# Substitutions in a nanobody against a Kangiella DUF6916 protein

The surface this nanobody covered on its target, a DUF6916 domain-containing protein from Kangiella, consisted mostly of beta strands. Nonpolar side chains lay among charged and polar ones, and the nanobody reached them with its three CDR loops and part of its framework. All structures and binding outcomes here were computed, and none was measured.

Target sequence: MTTLNQDIFKNSLNTQFSIQHADDKTQLTLIECSNLTSENVPDYERFSLIFESSDALLSQATYTLEHPAMGNQDLFLVPIHGDEKCFQYEAVINRKIDAA

Starting nanobody: EVQLVESGGGLVQPGGSLRLSCAASGVTSDVYLYGWFRQAPGKGREFVATHRDIFGNIRTNYADSVKGRFTISRDNAGNSVYLQMNSLRAEDTAVYYCLFIEFTDSGTQPYRDYWGQGTQVTVSS

Predicted structure:
Amino acid sequence: MTTLNQDIFKNSLNTQFSIQHADDKTQLTLIECSNLTSENVPDYERFSLIFESSDALLSQATYTLEHPAMGNQDLFLVPIHGDEKCFQYEAVINRKIDAA
Amino acid sequence: EVQLVESGGGLVQPGGSLRLSCAASGVTSDVYLYGWFRQAPGKGREFVATHRDIFGNIRTNYADSVKGRFTISRDNAGNSVYLQMNSLRAEDTAVYYCLFIEFTDSGTQPYRDYWGQGTQVTVSS
Repeated sequence: MTTLNQDIFKNSLNTQFSIQHADDKTQLTLIECSNLTSENVPDYERFSLIFESSDALLSQATYTLEHPAMGNQDLFLVPIHGDEKCFQYEAVINRKIDAA
Repeated sequence: EVQLVESGGGLVQPGGSLRLSCAASGVTSDVYLYGWFRQAPGKGREFVATHRDIFGNIRTNYADSVKGRFTISRDNAGNSVYLQMNSLRAEDTAVYYCLFIEFTDSGTQPYRDYWGQGTQVTVSS
């Protein structure tokens, strides 16, 4: 059973994820996993993932990302950077931690 | 329900300035991202600027084409977001849309996005 915690993503840094569109397949590389958890909200694990792609710009939306270690995972991607060569996207994970 | 209303667009000469506003109503306390996107005729929607704030962890991003000329900001009291556009160029001509993203805790759809209807910016001599 695969849990979408920080550790599985940190272990997948610099690996490729795939999104299947109706007519295309987009490759993204996970380039950053940053902890956003606050001591003031201990019941949630929050972290940021940055993906980079040289493929065509994706609109903000939820996409199904495929990865060998995680299978298919639905991630909400927001474009945060772009130039002529690449685009970057952020997914923010807000996962409730089960109590003890 | 959340509604976003953009204003401040118009016709301006190259080198001029405009300030866009996005007023939000019905927002919740879990809005974590504000953004501006634009769409020129015959082109796809283009990222312009985003401001993401999660418990004081702030990330502000700009498209390379607008860096140094555009500034995103907000007014927490009114749930309003602004885009200050300076040194405008003909290539900035587009309909500008604001975007809100909030977390939801209600099951299998943990995010909700809201878009405004757009405001036209035209840069022409």

Residues are numbered sequentially along each chain, not by an antibody scheme. Substitutions were always in the binder, and each variant was compared with the template, the best design up to that point.

1. With glutamate in place of Gly107 and alanine in place of Arg112, predicted binding was essentially unchanged. Neither CDR3 position held a steady contact before or after, although the binder's Asp105 lost its hydrogen bond to target Tyr44. The starting design remained the template.

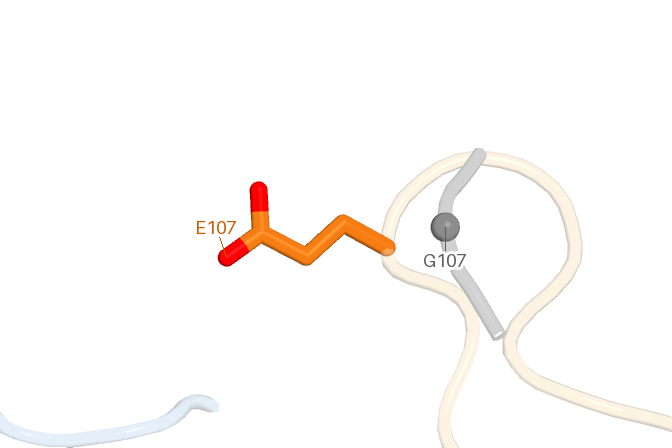
Glutamate in place of Gly107, with no target residue near enough to draw; close-ups show old side chains in gray, new ones in orange and target residues in blue. These views use one predicted model apiece and draw its polar contacts as dashes; the discussion ignores those that don't recur across predictions.

2. Serine in place of Thr28 and tyrosine in place of Leu33 left the ranking about level, and neither was kept. Position 28 stayed off the target. The tyrosine, in CDR1, packed against target Val78 as leucine had and added a hydrogen bond to the backbone of Pro79, without evident benefit.

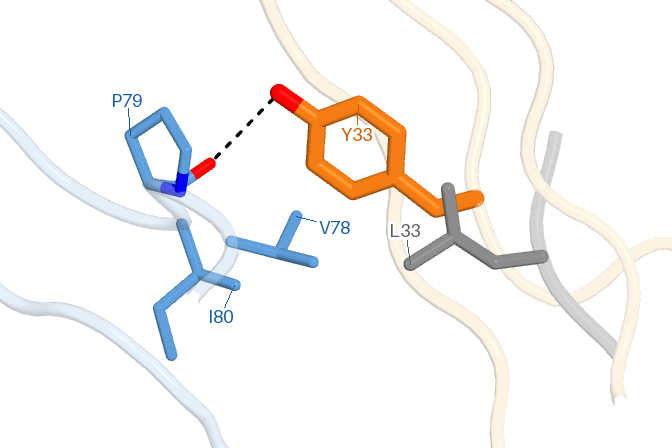
Tyrosine in place of Leu33, with target Val78, Pro79 and Ile80.

3. Tyrosine in place of Leu33, aspartate in place of Gly56 and phenylalanine in place of Asn57 improved predicted binding, giving a new template. Tyr33 again bonded to the target backbone, while Asp56 found no steady partner. Phe57 kept asparagine's contact with target Leu36 and also reached Ser38, and neighbouring Phe55 gained target Leu36 and Asn94. An aromatic ring plausibly suited the nonpolar leucine better than an amide, though no substitution was isolated.

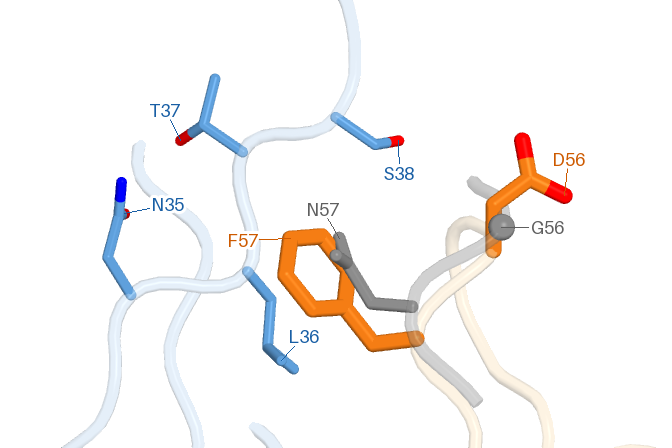
Phenylalanine in place of Asn57 and aspartate in place of Gly56, with target Asn35, Leu36, Thr37 and Ser38.

4. Leucine in place of Phe55, together with glutamine in place of Asp113, lowered predicted affinity sharply. The CDR2 ring had lain against target Leu36, Arg46 and Asn94, whereas leucine met only Ser38. Gln113 preserved a hydrogen bond to target Gln60, making the lost ring the likelier cause. Several bonds to the target backbone also disappeared, and the template stood.

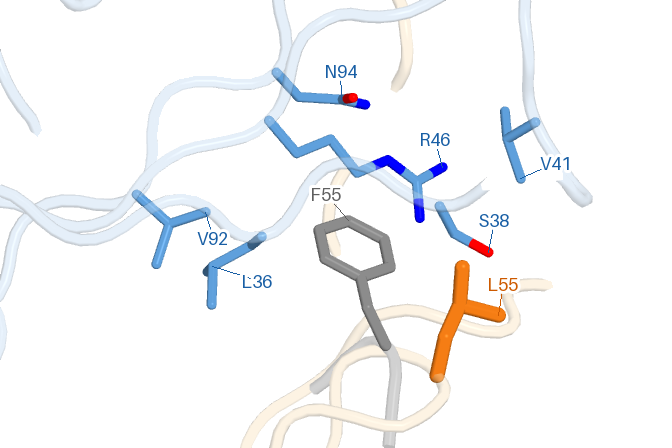
Leucine in place of Phe55, with target Leu36, Ser38, Val41, Arg46, Val92 and Asn94.

5. A variant with phenylalanine in place of Thr50, asparagine in place of Arg52 and valine in place of Ile54 ranked far lower and was dropped. Phe50 traded a hydrogen bond to the backbone of target Ile80 for packing, and Val54 still reached target Val92. Asn52 offered target Glu90 a neutral hydrogen bond where arginine had formed a salt bridge. That may have been costly, even though the binder's Arg59 now paired with the glutamate.

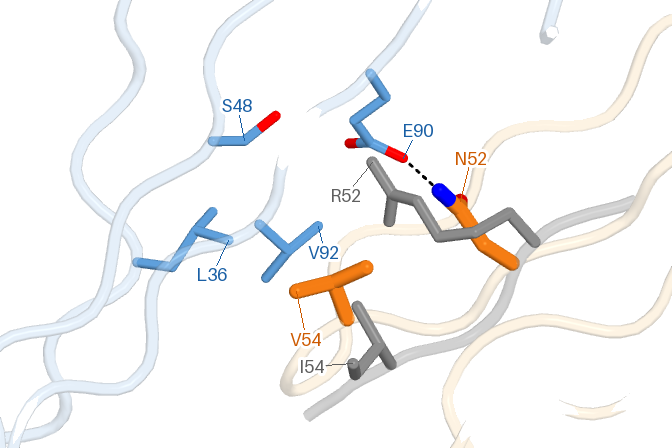
Valine in place of Ile54 and asparagine in place of Arg52, with target Leu36, Ser48, Glu90 and Val92.

6. Phenylalanine in place of Tyr33 and threonine in place of Ile101 reduced predicted binding, so the template stayed. Phe33 packed along target Val78, Pro79 and Ile80 but had no hydroxyl for the backbone bond. Thr101 hydrogen-bonded to target Gln60 and still met Phe76, but lost Val78. A smaller, polar residue probably covered that nonpolar patch less well.

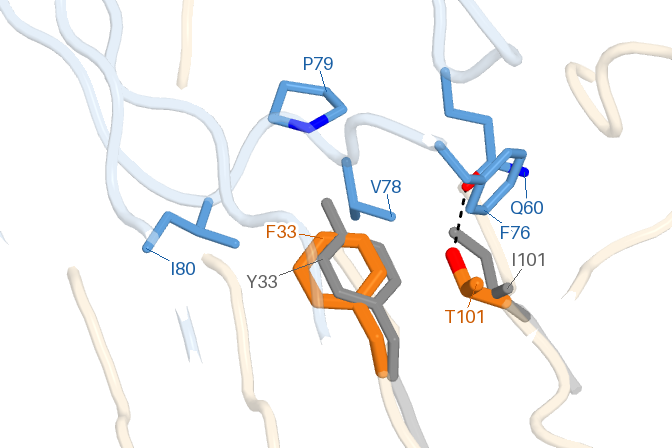
Phenylalanine in place of Tyr33 and threonine in place of Ile101, with target Gln60, Phe76, Val78, Pro79 and Ile80.

7. Serine in place of Thr28 and asparagine in place of Asp53 raised predicted affinity, and both were carried forward. Neither touched the target steadily, so their contacts did not explain the gain. Elsewhere, the binder's Tyr32, Phe47 and Thr50 gained packing on target Val78, Pro79 and Ile80 respectively, while some polar contacts lapsed. Ser28 had appeared in variant 2 without benefit, hinting at an indirect effect of Asn53.

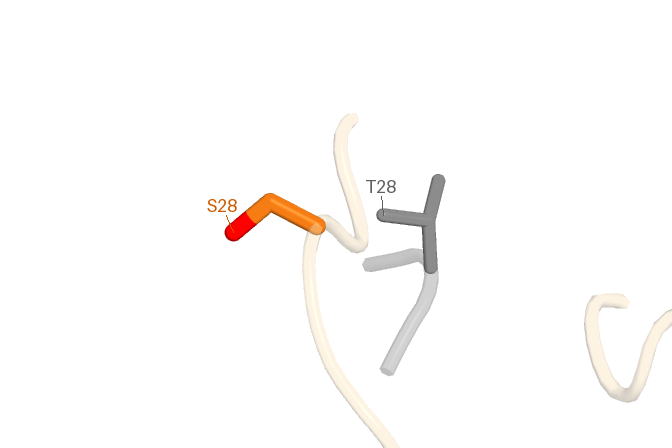
Serine in place of Thr28, with no target residue close enough to draw.

8. Histidine in place of Ile54, glutamate in place of Ile101 and isoleucine in place of Tyr111 made the nanobody far less likely to bind, by the model, and were discarded. No reliable binding arrangement emerged. In the template, Ile54 had covered target Val92, while Ile101 and Tyr111 shared target Phe76. Bringing polar or charged groups to these nonpolar sites was a plausible cause.

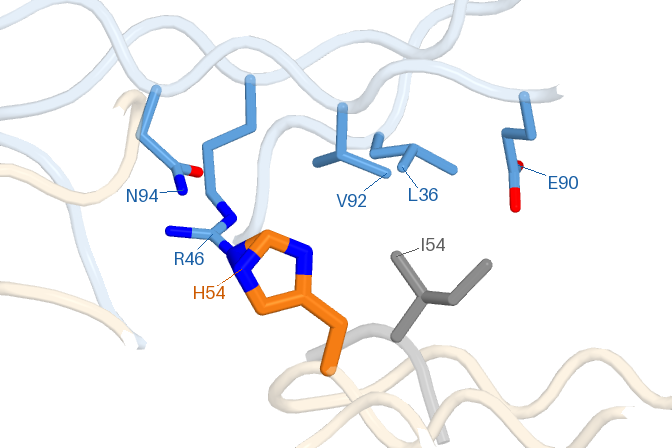
Histidine in place of Ile54, with target Leu36, Arg46, Glu90, Val92 and Asn94.

9. With methionine in place of Arg59 and proline in place of Leu99, predicted binding fell steeply, and the template was retained. Arginine had made a salt bridge to target Glu90 and a hydrogen bond to Ser48; uncharged methionine held no steady contact. Proline only grazed target Gln60, where leucine had packed, and may also have strained the base of CDR3.

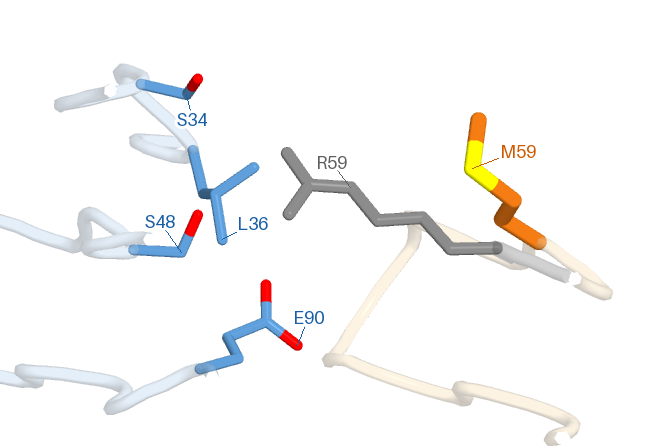
Methionine in place of Arg59, with target Ser34, Leu36, Ser48 and Glu90.

10. Lysine in place of Tyr33 and arginine in place of Phe57 ranked far below the template and were not kept. The model could not place this variant with confidence. Both substitutions put a flexible, charged side chain where a ring had covered nonpolar target surface, Val78 and Pro79 in one case and Leu36 in the other.

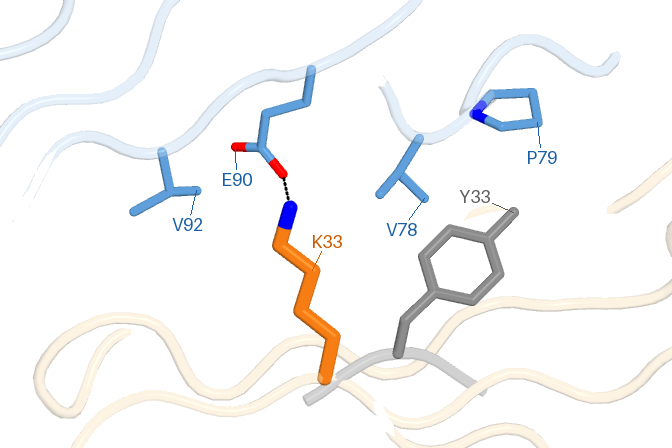
Lysine in place of Tyr33, with target Val78, Pro79, Glu90 and Val92.

11. Glutamine in place of Asp56, glutamine in place of Leu99 and phenylalanine in place of Tyr111 gave much lower predicted affinity, leaving the template as it was. Gln56 lost a faint contact with target Ser38, Gln99 swapped packing on target Gln60 for a hydrogen bond, and Phe111 stayed against target Phe76. These modest shifts did not readily explain so large a drop.

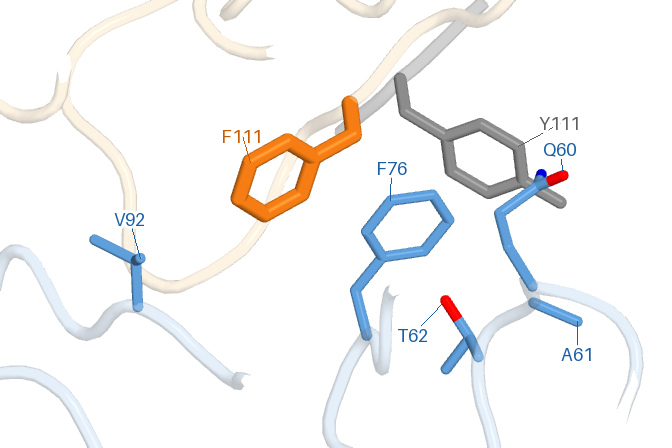
Phenylalanine in place of Tyr111, with target Gln60, Ala61, Thr62, Phe76 and Val92.

12. Arginine in place of Tyr34 and tyrosine in place of Phe103 made no appreciable difference to predicted binding and were not adopted. Neither position had a steady target contact in the template or the variant, which probably explained the tolerance.

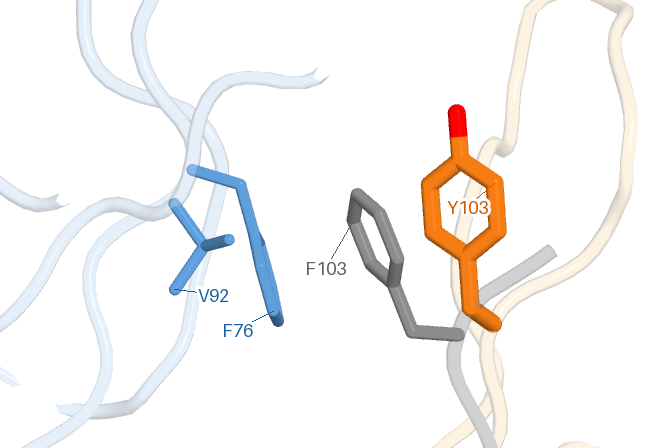
Tyrosine in place of Phe103, with target Phe76 and Val92.

13. For leucine in place of Tyr33 and methionine in place of Arg52, predicted binding was greatly reduced, and both were set aside. No dependable complex was modelled. Leucine could not make tyrosine's bond to the backbone of target Pro79, nor methionine the salt bridge to target Glu90. Since leucine had served about as well as tyrosine in the starting design, the missing arginine was the stronger suspect.

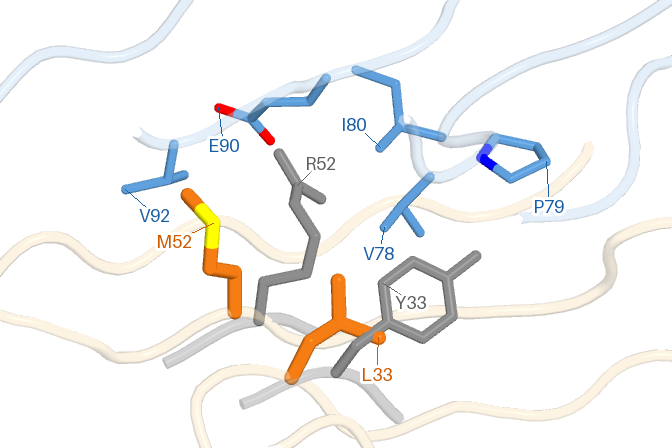
Methionine in place of Arg52 and leucine in place of Tyr33, with target Val78, Pro79, Ile80, Glu90 and Val92.

14. Phenylalanine in place of Tyr33, phenylalanine in place of Ile54 and methionine in place of Leu99 ranked much lower, so the template held. Phe33 kept target Val78 but lost Pro79, and Met99 scarcely reached target Gln60. Phe54 spread from target Val92 onto Leu36 and Arg46, yet the binder's Thr50 and Arg52 left target Ile80. The bulkier ring may have shifted CDR2.

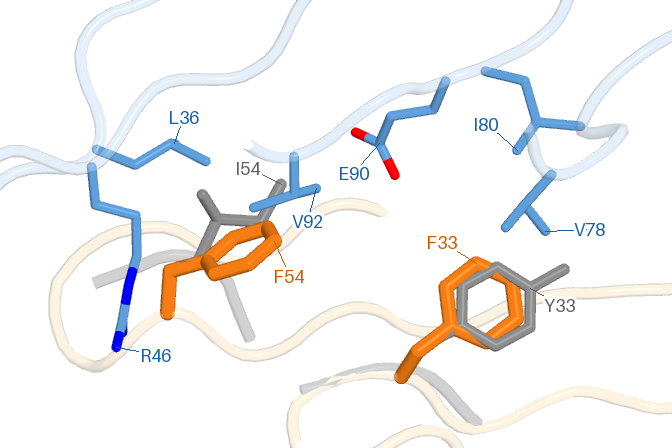
Phenylalanine in place of both Ile54 and Tyr33, with the old binder laid onto the new pose beside target Leu36, Arg46, Val78, Ile80, Glu90 and Val92.

15. Glutamate in place of Gly107 and serine in place of Pro110 improved predicted binding, and this variant became the template. Glu107 only brushed target Tyr44, Asn94 and Lys96, and Ser110 had no steady partner. However, the binder's Ser106 gained a hydrogen bond to target Asn94, Gln109 bonded to the backbone of target Phe76, and Tyr32 packed on that ring. Glu107 had brought no gain in variant 1, so removing proline may have let CDR3 settle differently, though this was not tested alone.

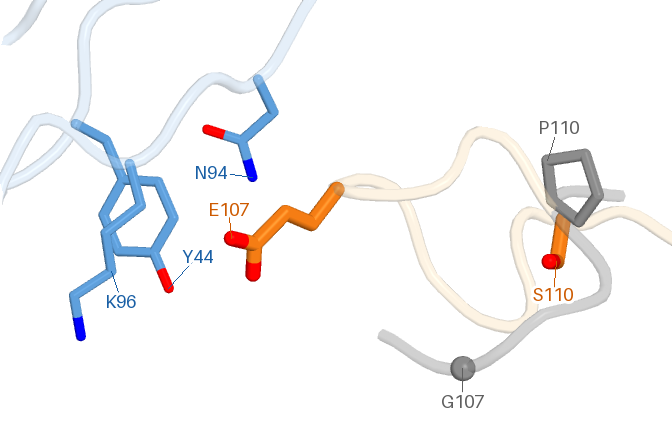
Glutamate in place of Gly107 and serine in place of Pro110, with the old binder laid onto the new pose beside target Tyr44, Asn94 and Lys96.

16. With isoleucine in place of both Tyr32 and Leu99, predicted affinity was far lower, and neither substitution was kept. Tyrosine had spanned target Phe76, Val78 and Val92 while hydrogen-bonding to Glu90; the shorter isoleucine made no steady contact. Ile99 still packed on target Gln60, pointing to position 32 as the likelier source of the loss.

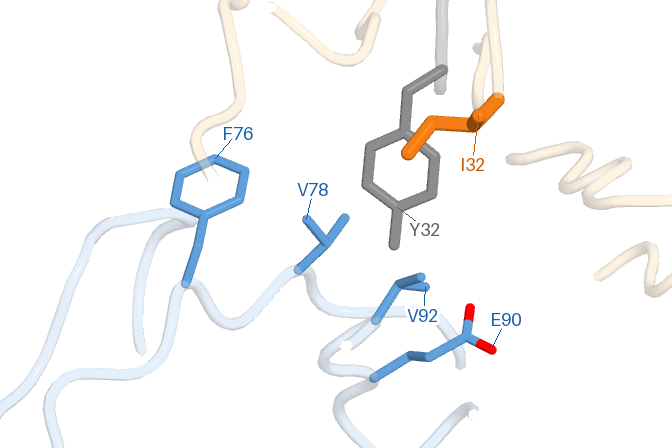
Isoleucine in place of Tyr32, with target Phe76, Val78, Glu90 and Val92.

The best design was variant 15, which ranked far above the start and had a confidently predicted interface. It carried the substituted residues Ser28, Tyr33, Asn53, Asp56, Phe57, Glu107 and Ser110.

Final nanobody: EVQLVESGGGLVQPGGSLRLSCAASGVSSDVYYYGWFRQAPGKGREFVATHRNIFDFIRTNYADSVKGRFTISRDNAGNSVYLQMNSLRAEDTAVYYCLFIEFTDSETQSYRDYWGQGTQVTVSS

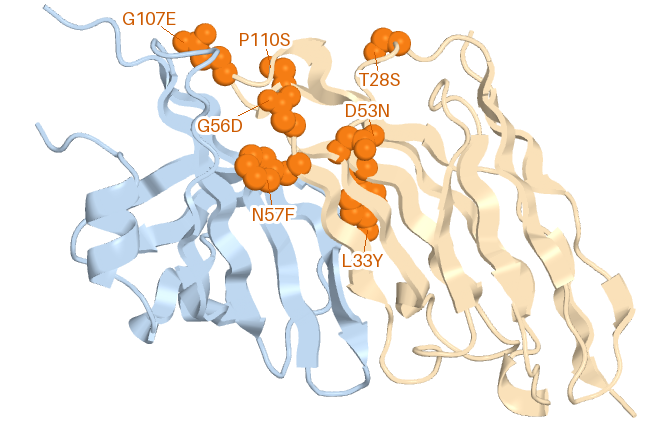
The final complex, with the target in pale blue, the binder in pale orange and side chains that differ from the start as orange spheres.

The predictions favored aromatic and aliphatic cover for the target's nonpolar residues. Binder Tyr32, Tyr33, Ile101 and Tyr111 covered the patch around target Phe76 and Val78, with the tyrosine hydroxyls at 32 and 33 also finding partners. Binder Ile54, Phe55 and Phe57 covered the area around target Leu36 and Val92, and framework Phe37 and Phe47 lay along target Pro79 to His81. Target Glu90 was best met by positive charge from binder Arg52 and Arg59, and every variant that replaced binder Leu99, beside target Gln60, ranked far lower.

Because substitutions came in groups, these preferences remain inferences. The predictions argued against removing either arginine, shrinking the rings at binder positions 32 and 55, or putting charge on the nonpolar patches. They favored keeping that core while varying nearby loop positions with little direct contact, such as 53 and 110.